The target was an HTH iclR-type domain-containing protein.

Target sequence: MTTKTATKKTATTAPKTLKDAATAGAVRLFRQRKNGTLRSLPYLSPGSDQRTQAEAVAARRDKGETAASIADDLNLSIATVRRMITNLLLAQQIENGEHADRYTPGETKVVISTVGEDAA

Starting minibinder: SPSYYESEQELEAMVSLVRSLLRKKGLNYSPEEVRRAIKQAYEEKGGGYYIIESLLEAVERILKAQ

Predicted complex (target, then binder):
């Protein structure tokens, strides 16, 4: 028996698009690692504190500040600052219709990518 | 040249996103054209882009000037 959550909700209550599903918190986003396991990815919902913080970091980077200087200023690791930017890009992709083929209405787990840059 | 993006995956994500936004404006460019324009925008700025609207603006300018 599989352990997929909420697989029985497909027709009447499931969001029609990945964007709507992510915004509603109806899906968990994942990246598949090289060994086949899944790494959870946050969805930075528009207007959320995490989204606002990532947008502020992105604006500073865009003006030429380094990830290291931002990390020092905010008392965060450089990896955390970089991840905020990556998570923001993912949210923007979803908002603009990217990865839509990865979502089937009613599913609660969405694998965005198989393997990419695991660690810099 | 120096990398203004963290990975090739990040660059290709930007290419796909910019192409999608341009298509919504009725502008159809190949992935190759958009990638070159993005890299040119990076070089002209001397840094990466982290605000998609700013990148889109720069890319449109570059593509329309060719």
């Amino acid at each position: 028996m599989t352990t997929k959550t909420a697989t029985k909700k497909t027709a009447t209550t499931a969001p029609k698009t990945l964007k709507d599903a992510a915004t509603a918190g109806a899906v968990r986003l994942f990246r598949q690692r090289k060994n086949g396991t899944l790494r959870s990815l946050p969805y930075l919902s528009p207007g959320s504190d995490q989204r606002t913080q990532a947008e502020a970091v992105a604006a500073r980077r865009d003006k030429g500040e380094t990830a290291a200087s931002i990390a020092d200023d905010l008392n965060l690791s450089i990896a955390t600052v970089r991840r905020m930017i990556t998570n923001l890009l993912l949210a923007q992709q979803i908002e603009n219709g990217e990865h839509a083929d990865r979502y089937t209405p009613g599913e609660t787990k969405v694998v965005i990518s198989t393997v990419g840059e695991d660690a810099a | 040249s120096p990398s203004y993006y963290e990975s090739e995956q990040e660059l290709e994500a930007m290419v796909s996103l910019v192409r999608s936004l341009l298509r919504k404006k009725g502008l159809n460019y190949s992935p190759e054209e958009v990638r070159r324009a993005i890299k040119q925008a990076y070089e002209e700025k001397g840094g990466g882009y982290y605000i998609i609207e700013s990148l889109l603006e720069a890319v449109e300018r570059i593509l329309k000037a060719q």

Every structure and outcome here came from computer prediction, and none was measured in an experiment.

## Variant 1: Along two helices

We begin with four binder changes: L to F at position 17, L to A at 21, K to L at 24 and K to Q at 45. The variant ranked far lower than the starting design, our template, and could not be placed reliably on the target. In the template's first helix, L17 and L21 had rested on target N96 and K24 had hydrogen-bonded to it, while K45 in the second helix formed a salt bridge with target D62. Both patches were altered at once.

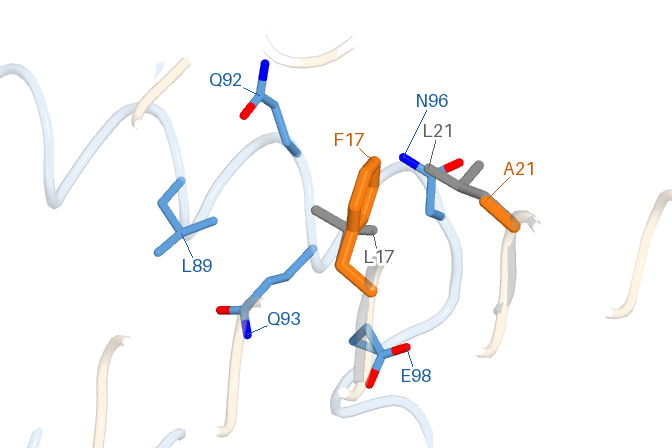
L to F at 17 and L to A at 21, overlaid on the template's pose near target Q93 and N96, with old side chains gray, new ones orange and target residues blue. Each close-up shows one of several predicted models, with close polar atoms joined by dashes; only those that persist from model to model count as bonds in the text.

## Variant 2: The loop

G to R at position 47 and Y to F at 50 together scored far below the template. Binder R47 gained a hydrogen bond to the backbone of target D62, while F50, lacking the hydroxyl, lost one to target R61 and met target I85. The binder also shifted, and its M14 left target L89. Neither change could be blamed alone.

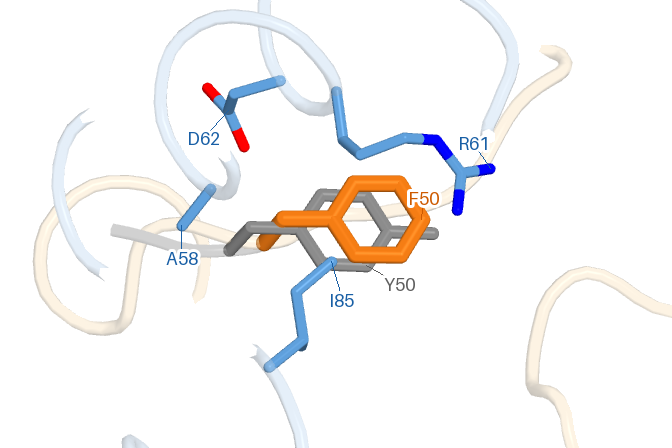
Y to F at 50, beside target A58, R61, D62 and I85.

## Variant 3: Two hydroxyls

With L to T at position 17 and I to S at 52, the design was predicted to bind far worse. No dependable complex emerged. Binder L17 had lain against target Q93 and N96, and I52, in the third helix, against target Q92. Smaller polar side chains may have covered that surface poorly.

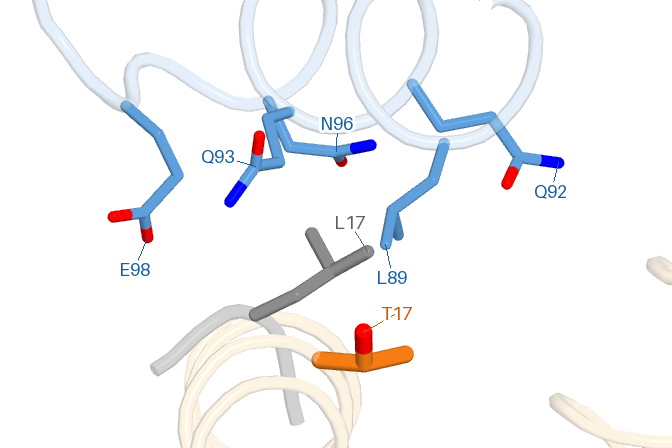
L to T at 17, overlaid on the template's pose near target Q92, Q93 and N96.

## Variant 4: Charges and a serine

Next came Q to R at position 9, R to E at 35, G to R at 47 and I to S at 51. The calculation strongly disfavored them and left the binding geometry uncertain. Binder Q9 had touched target V115, and I51 had covered target A58, A59 and D62. Serine would offer those alanines little nonpolar surface, though it was only one suspect.

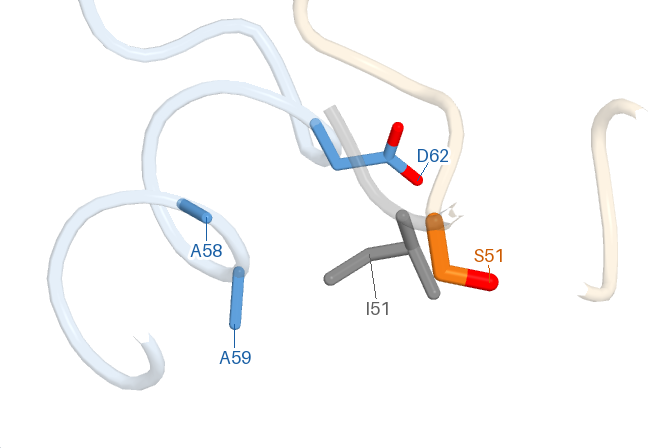
I to S at 51, overlaid on the template's pose near target A58, A59 and D62.

## Variant 5: Two glutamates

Changing E to Y at position 6 and E to K at 10 ranked far lower, with no trustworthy placement. Binder E6 had formed a salt bridge with target R82, while E10 had no lasting partner. Making this end of the first helix more positive plausibly suited the target's arginine poorly.

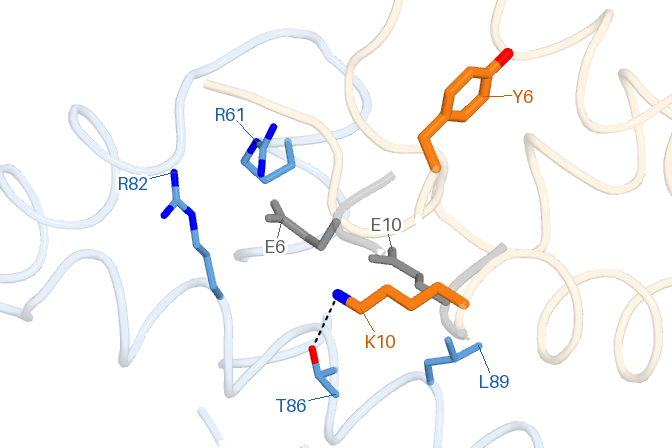
E to Y at 6 and E to K at 10, with target R61, R82, T86 and L89.

## Variant 6: Positions 3 and 47

S to Y at position 3, paired with G to R at 47, scored far below the template. Neither original loop residue had made steady contact with the target, and the new complex was too uncertain to explain the drop.

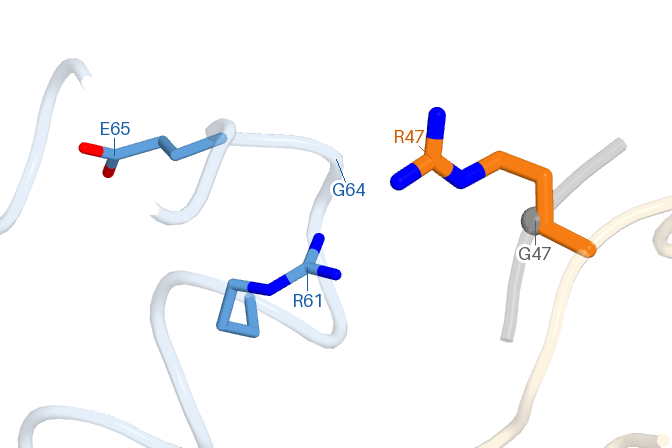
G to R at 47, with target R61, G64 and E65.

## Variant 7: Positions 2 and 47

P to S at position 2, paired with G to R at 47, scored above the template. Binder position 2 had no steady partner before or after. R47, however, hydrogen-bonded to the backbone of target D62 and lay along target K63 and G64. Arginine suits such a helix end, where backbone carbonyls are exposed. Still, it had also appeared in disfavored variants, so the credit went to the pair. This became the template.

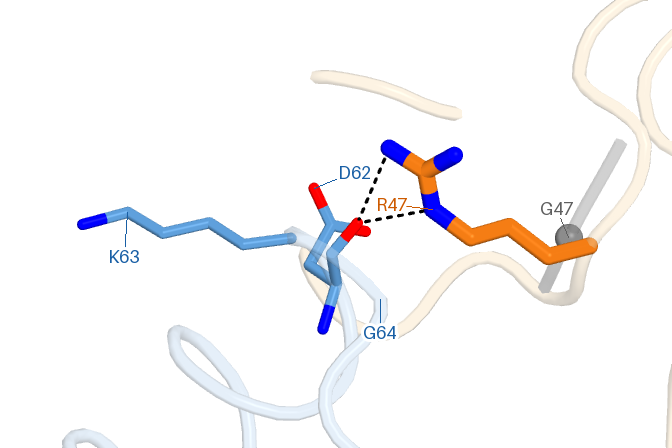
G to R at 47, beside target D62, K63 and G64.

## Variant 8: Moving an arginine

Q to R at position 9 with R to N at 47 was predicted to bind far worse. Binder R9 settled against target E117, which glutamine had only grazed. The shorter N47, though, lost the backbone hydrogen bond to target D62 and merely brushed K63 and G64 beyond it. Reach at 47 may have mattered more than the new contact.

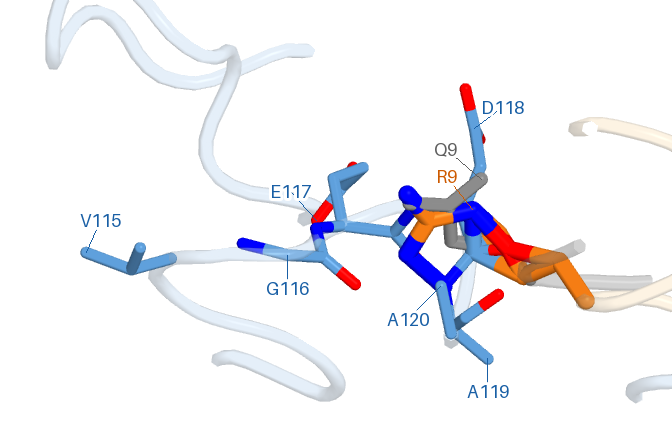
Q to R at 9, beside the target's tail from V115 to A120.

## Variant 9: Larger rings

This variant combined L to Y at position 17, K to R at 24, R to M at 47 and Y to W at 50. It ranked far lower and had no reliable docking. Methionine's side chain could not replace binder R47's hydrogen bond to target D62. The bulkier residues may also have fitted poorly where binder L17 and K24 had met target N96, or where Y50 had met target R61 and I85.

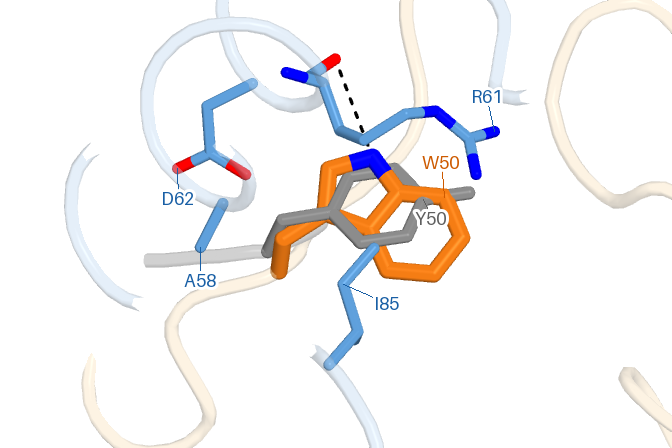
Y to W at 50, with target A58, R61, D62 and I85.

## Variant 10: Positions 14 and 50

The calculation strongly disfavored M to W at position 14 with Y to Q at 50. Binder W14 made fuller contact with target L89 than methionine had. Q50 kept its backbone hydrogen bond to target D62, but lost the contact with target I85 and the hydrogen bond to target R61. That suggested a role for a ring at 50.

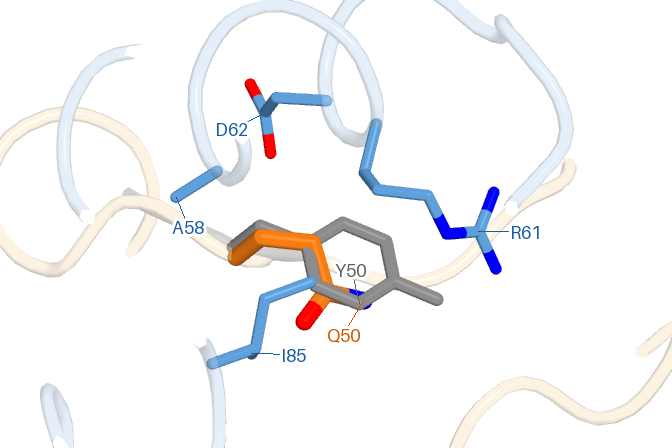
Y to Q at 50, beside target A58, R61, D62 and I85.

## Variant 11: Rearranging charges

Here the changes were E to D at position 6, K to M at 45, G to K at 48 and I to K at 51. They scored far below the template. The shorter D6 lost the salt bridge to target R82, and neutral M45 lost the one to target D62. Binder K48 found no partner, K51 kept isoleucine's contacts, and Y50 stopped packing against target D62. A new hydrogen bond from binder S54 to that aspartate apparently could not compensate.

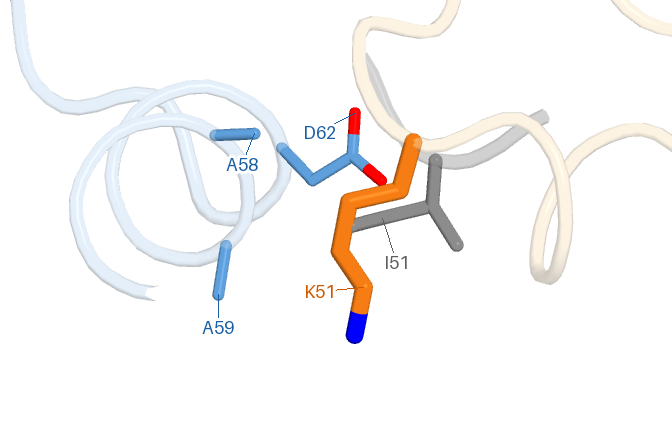
I to K at 51, beside target A58, A59 and D62.

## Variant 12: Nonpolar replacements

E to L at position 8, K to M at 45, and I to V at both 51 and 52 ranked far lower. The valines kept the isoleucines' contacts, and binder L8 stayed out of the interface. The visible loss was binder K45's salt bridge and hydrogen bond to target D62, a likely cause, though not tested alone.

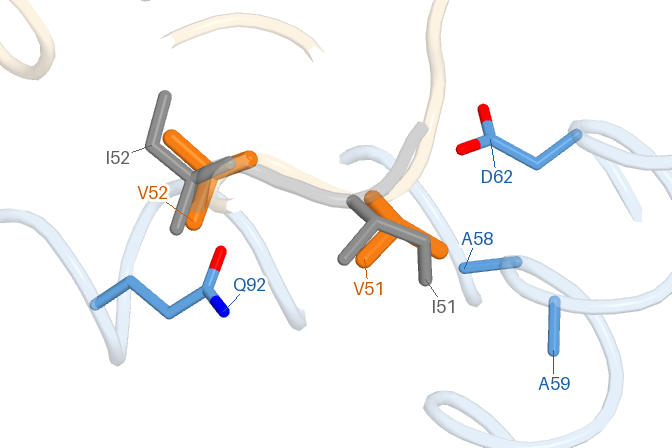
I to V at 51 and 52, with target A58, A59, D62 and Q92.

## Variant 13: An amide and an acid

With Q to N at position 9 and L to E at 21, predicted binding was far worse and the placement unresolved. Binder Q9 had only skimmed the target's tail, whereas L21 had leaned on target N96. A charge in place of that leucine may have been costly to bury.

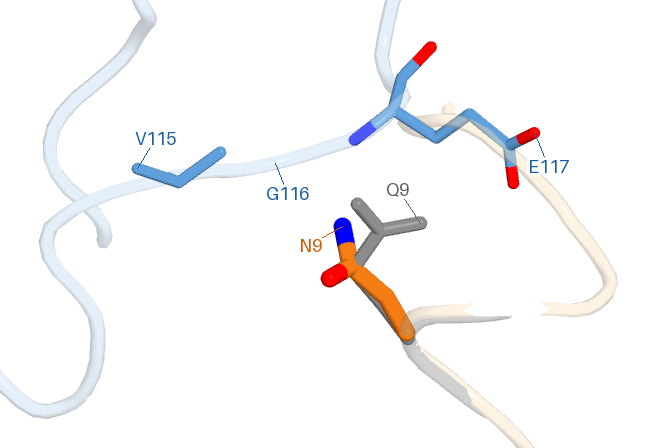
Q to N at 9, overlaid on the template's pose near target V115, G116 and E117.

## Variant 14: Aromatics and a proline

Now take S to Y at position 3, Q to Y at 9, G to P at 48 and Y to F at 50. The calculation favored this set, and it became the template. Binder Y3 reached target R82, Y9 rested on target T86 and V115, and L17 gained a backbone hydrogen bond to target E98. P48 still only grazed target D62, but may have stiffened the loop. F50 kept its packing without the hydrogen bond to target R61. Notice that Y3 and F50 had both appeared in disfavored variants, so their company evidently mattered.

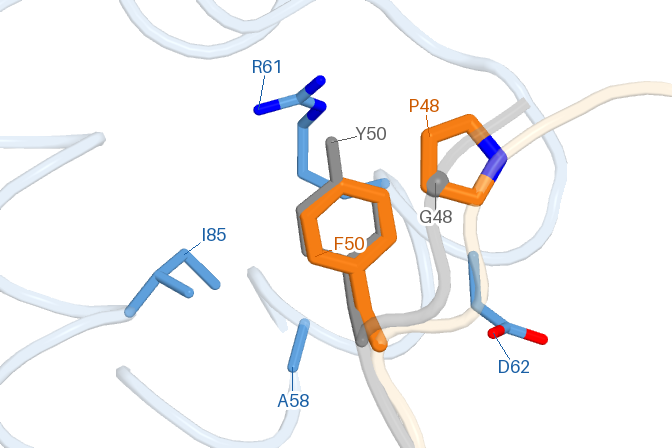
Y to F at 50 and G to P at 48, beside target A58, R61, D62 and I85.

## Variant 15: Positions 9 and 31

Y to L at position 9 and P to E at 31 ranked higher, and both were carried forward. Binder L9 kept the contacts with target T86 and V115, so a ring seemed unnecessary there. Position 31, in the second helix, remained without a partner. Binder E10 gained packing on target I85, and S20 a hydrogen bond to target N96, while L17 left target N96 and I51 left target A59. These trades did not reveal which change helped.

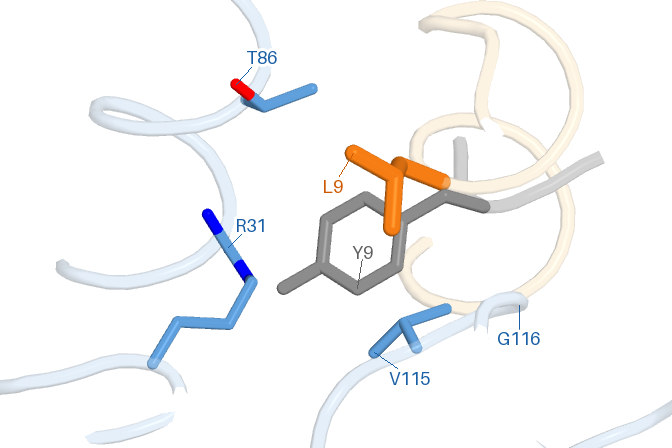
Y to L at 9, with target R31, T86, V115 and G116.

## Variant 16: Moving a lysine

K to N at position 45 with R to K at 47 scored far below the new template. Binder K47 kept the hydrogen bond to the backbone of target D62 but lost touch with target K63. N45 made no steady contact, and binder I51 lost its backbone hydrogen bond to target D62. A lysine at 47 apparently could not stand in for the salt bridge from 45.

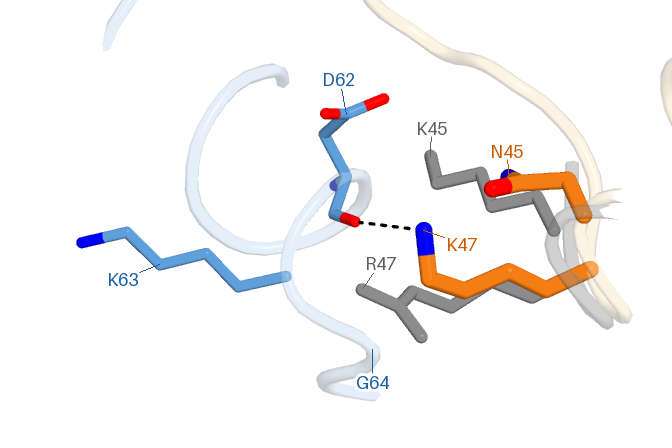
K to N at 45 and R to K at 47, beside target D62, K63 and G64.

## Variant 17: The middle of the first helix

E to K at position 12 and L to H at 17 were strongly disfavored, leaving no credible arrangement to inspect. Binder E12 had lacked a steady partner, but L17 had nestled against target Q92 and Q93. A polar ring may have matched their methylene groups less well than leucine.

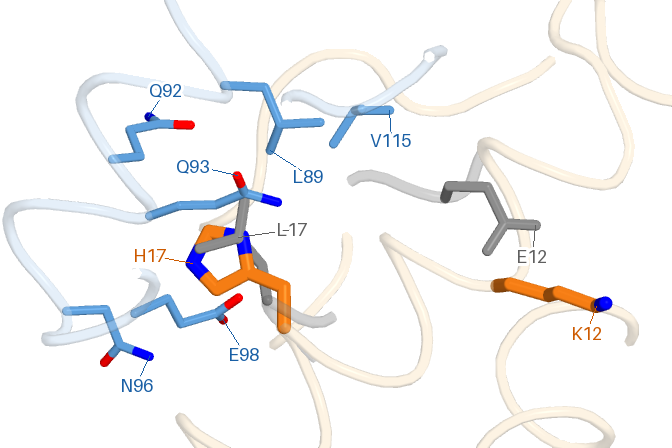
E to K at 12 and L to H at 17, with target Q92, Q93, E98 and V115.

## Variant 18: Positions 16 and 47

The variant with S to R at position 16 and R to Y at 47 was predicted to bind far worse, and its orientation was uncertain. Binder S16 had hydrogen-bonded to target E98, and R47 to the backbone of target D62. Arginine may have been too long at 16 despite its complementary charge, and tyrosine removed the positive charge at 47.

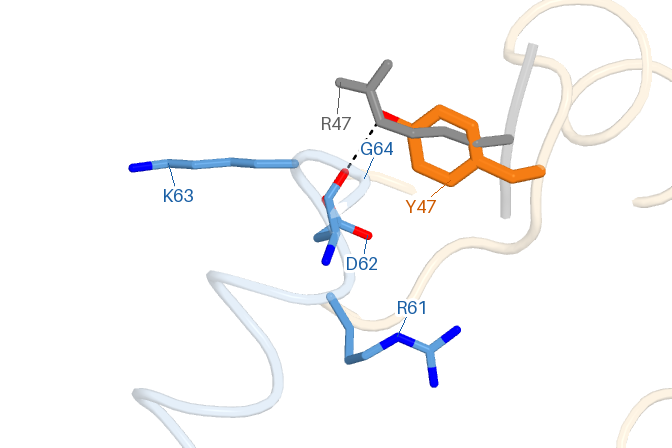
R to Y at 47, with target R61, D62, K63 and G64.

## Variant 19: Positions 17 and 50

L to M at position 17 and F to S at 50 ranked far lower, without a dependable complex. Serine removed the binder ring that had spanned target A58, R61, D62 and I85, a plausible cause. Methionine's effect beside target Q92 and Q93 could not be separated from it.

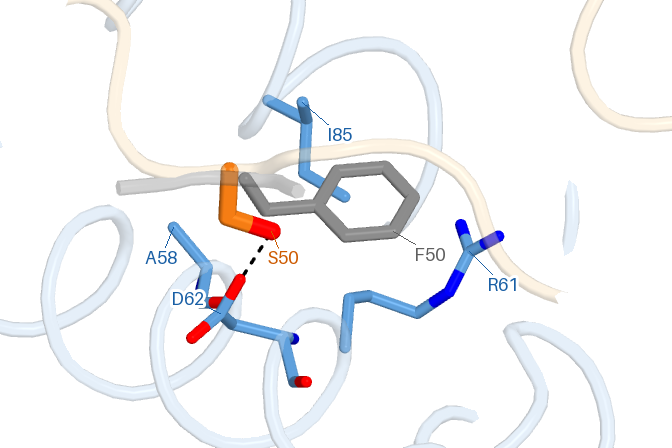
F to S at 50, with target A58, R61, D62 and I85.

## What the predictions favored

The best design was variant 15, which ranked far higher than the start and had a confidently predicted interface. It carried the new residues S2, Y3, L9, E31, R47, P48 and F50.

Final sequence: SSYYYESELELEAMVSLVRSLLRKKGLNYSEEEVRRAIKQAYEEKGRPYFIIESLLEAVERILKAQ

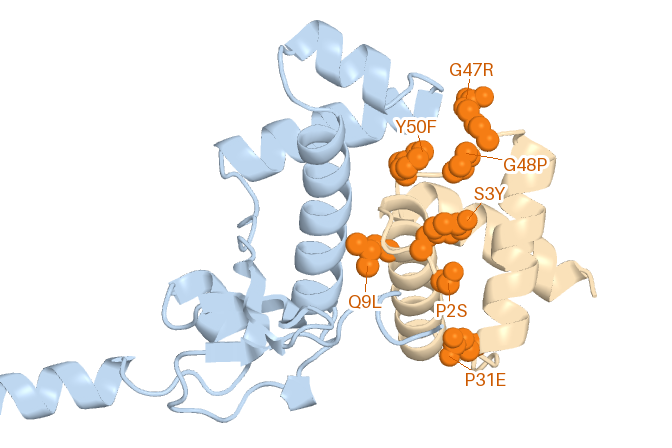
The final complex, with the target pale blue, the binder pale orange and side chains that differ from the start as orange spheres.

So what did this target want? Changes always came in groups, so these preferences remained inferences. Around target D62, the predictions favored a binder lysine at 45 for the salt bridge and an arginine at 47 to reach the backbone. Beside them they favored a phenylalanine-sized ring at 50, spanning to target I85, and isoleucine at 51 against target A58.

Along the binder's first helix, they favored glutamates at 6 and 10, near target R82 and I85, and leucine at 9 on target T86 and V115. Nonpolar A13 and M14 covered target L89, and leucines at 17 and 21 covered target Q92, Q93 and N96. Polar side chains supplied hydrogen bonds, from binder S16 to target E98 and from binder S20 and K24 to target N96.

The changes to avoid, by these predictions, were removing the binder's positive charge at 45 or 47, replacing its ring at 50 with a small polar side chain, disturbing its glutamates at 6 and 10, and trading its leucines at 17 and 21 for polar, much smaller or aromatic residues.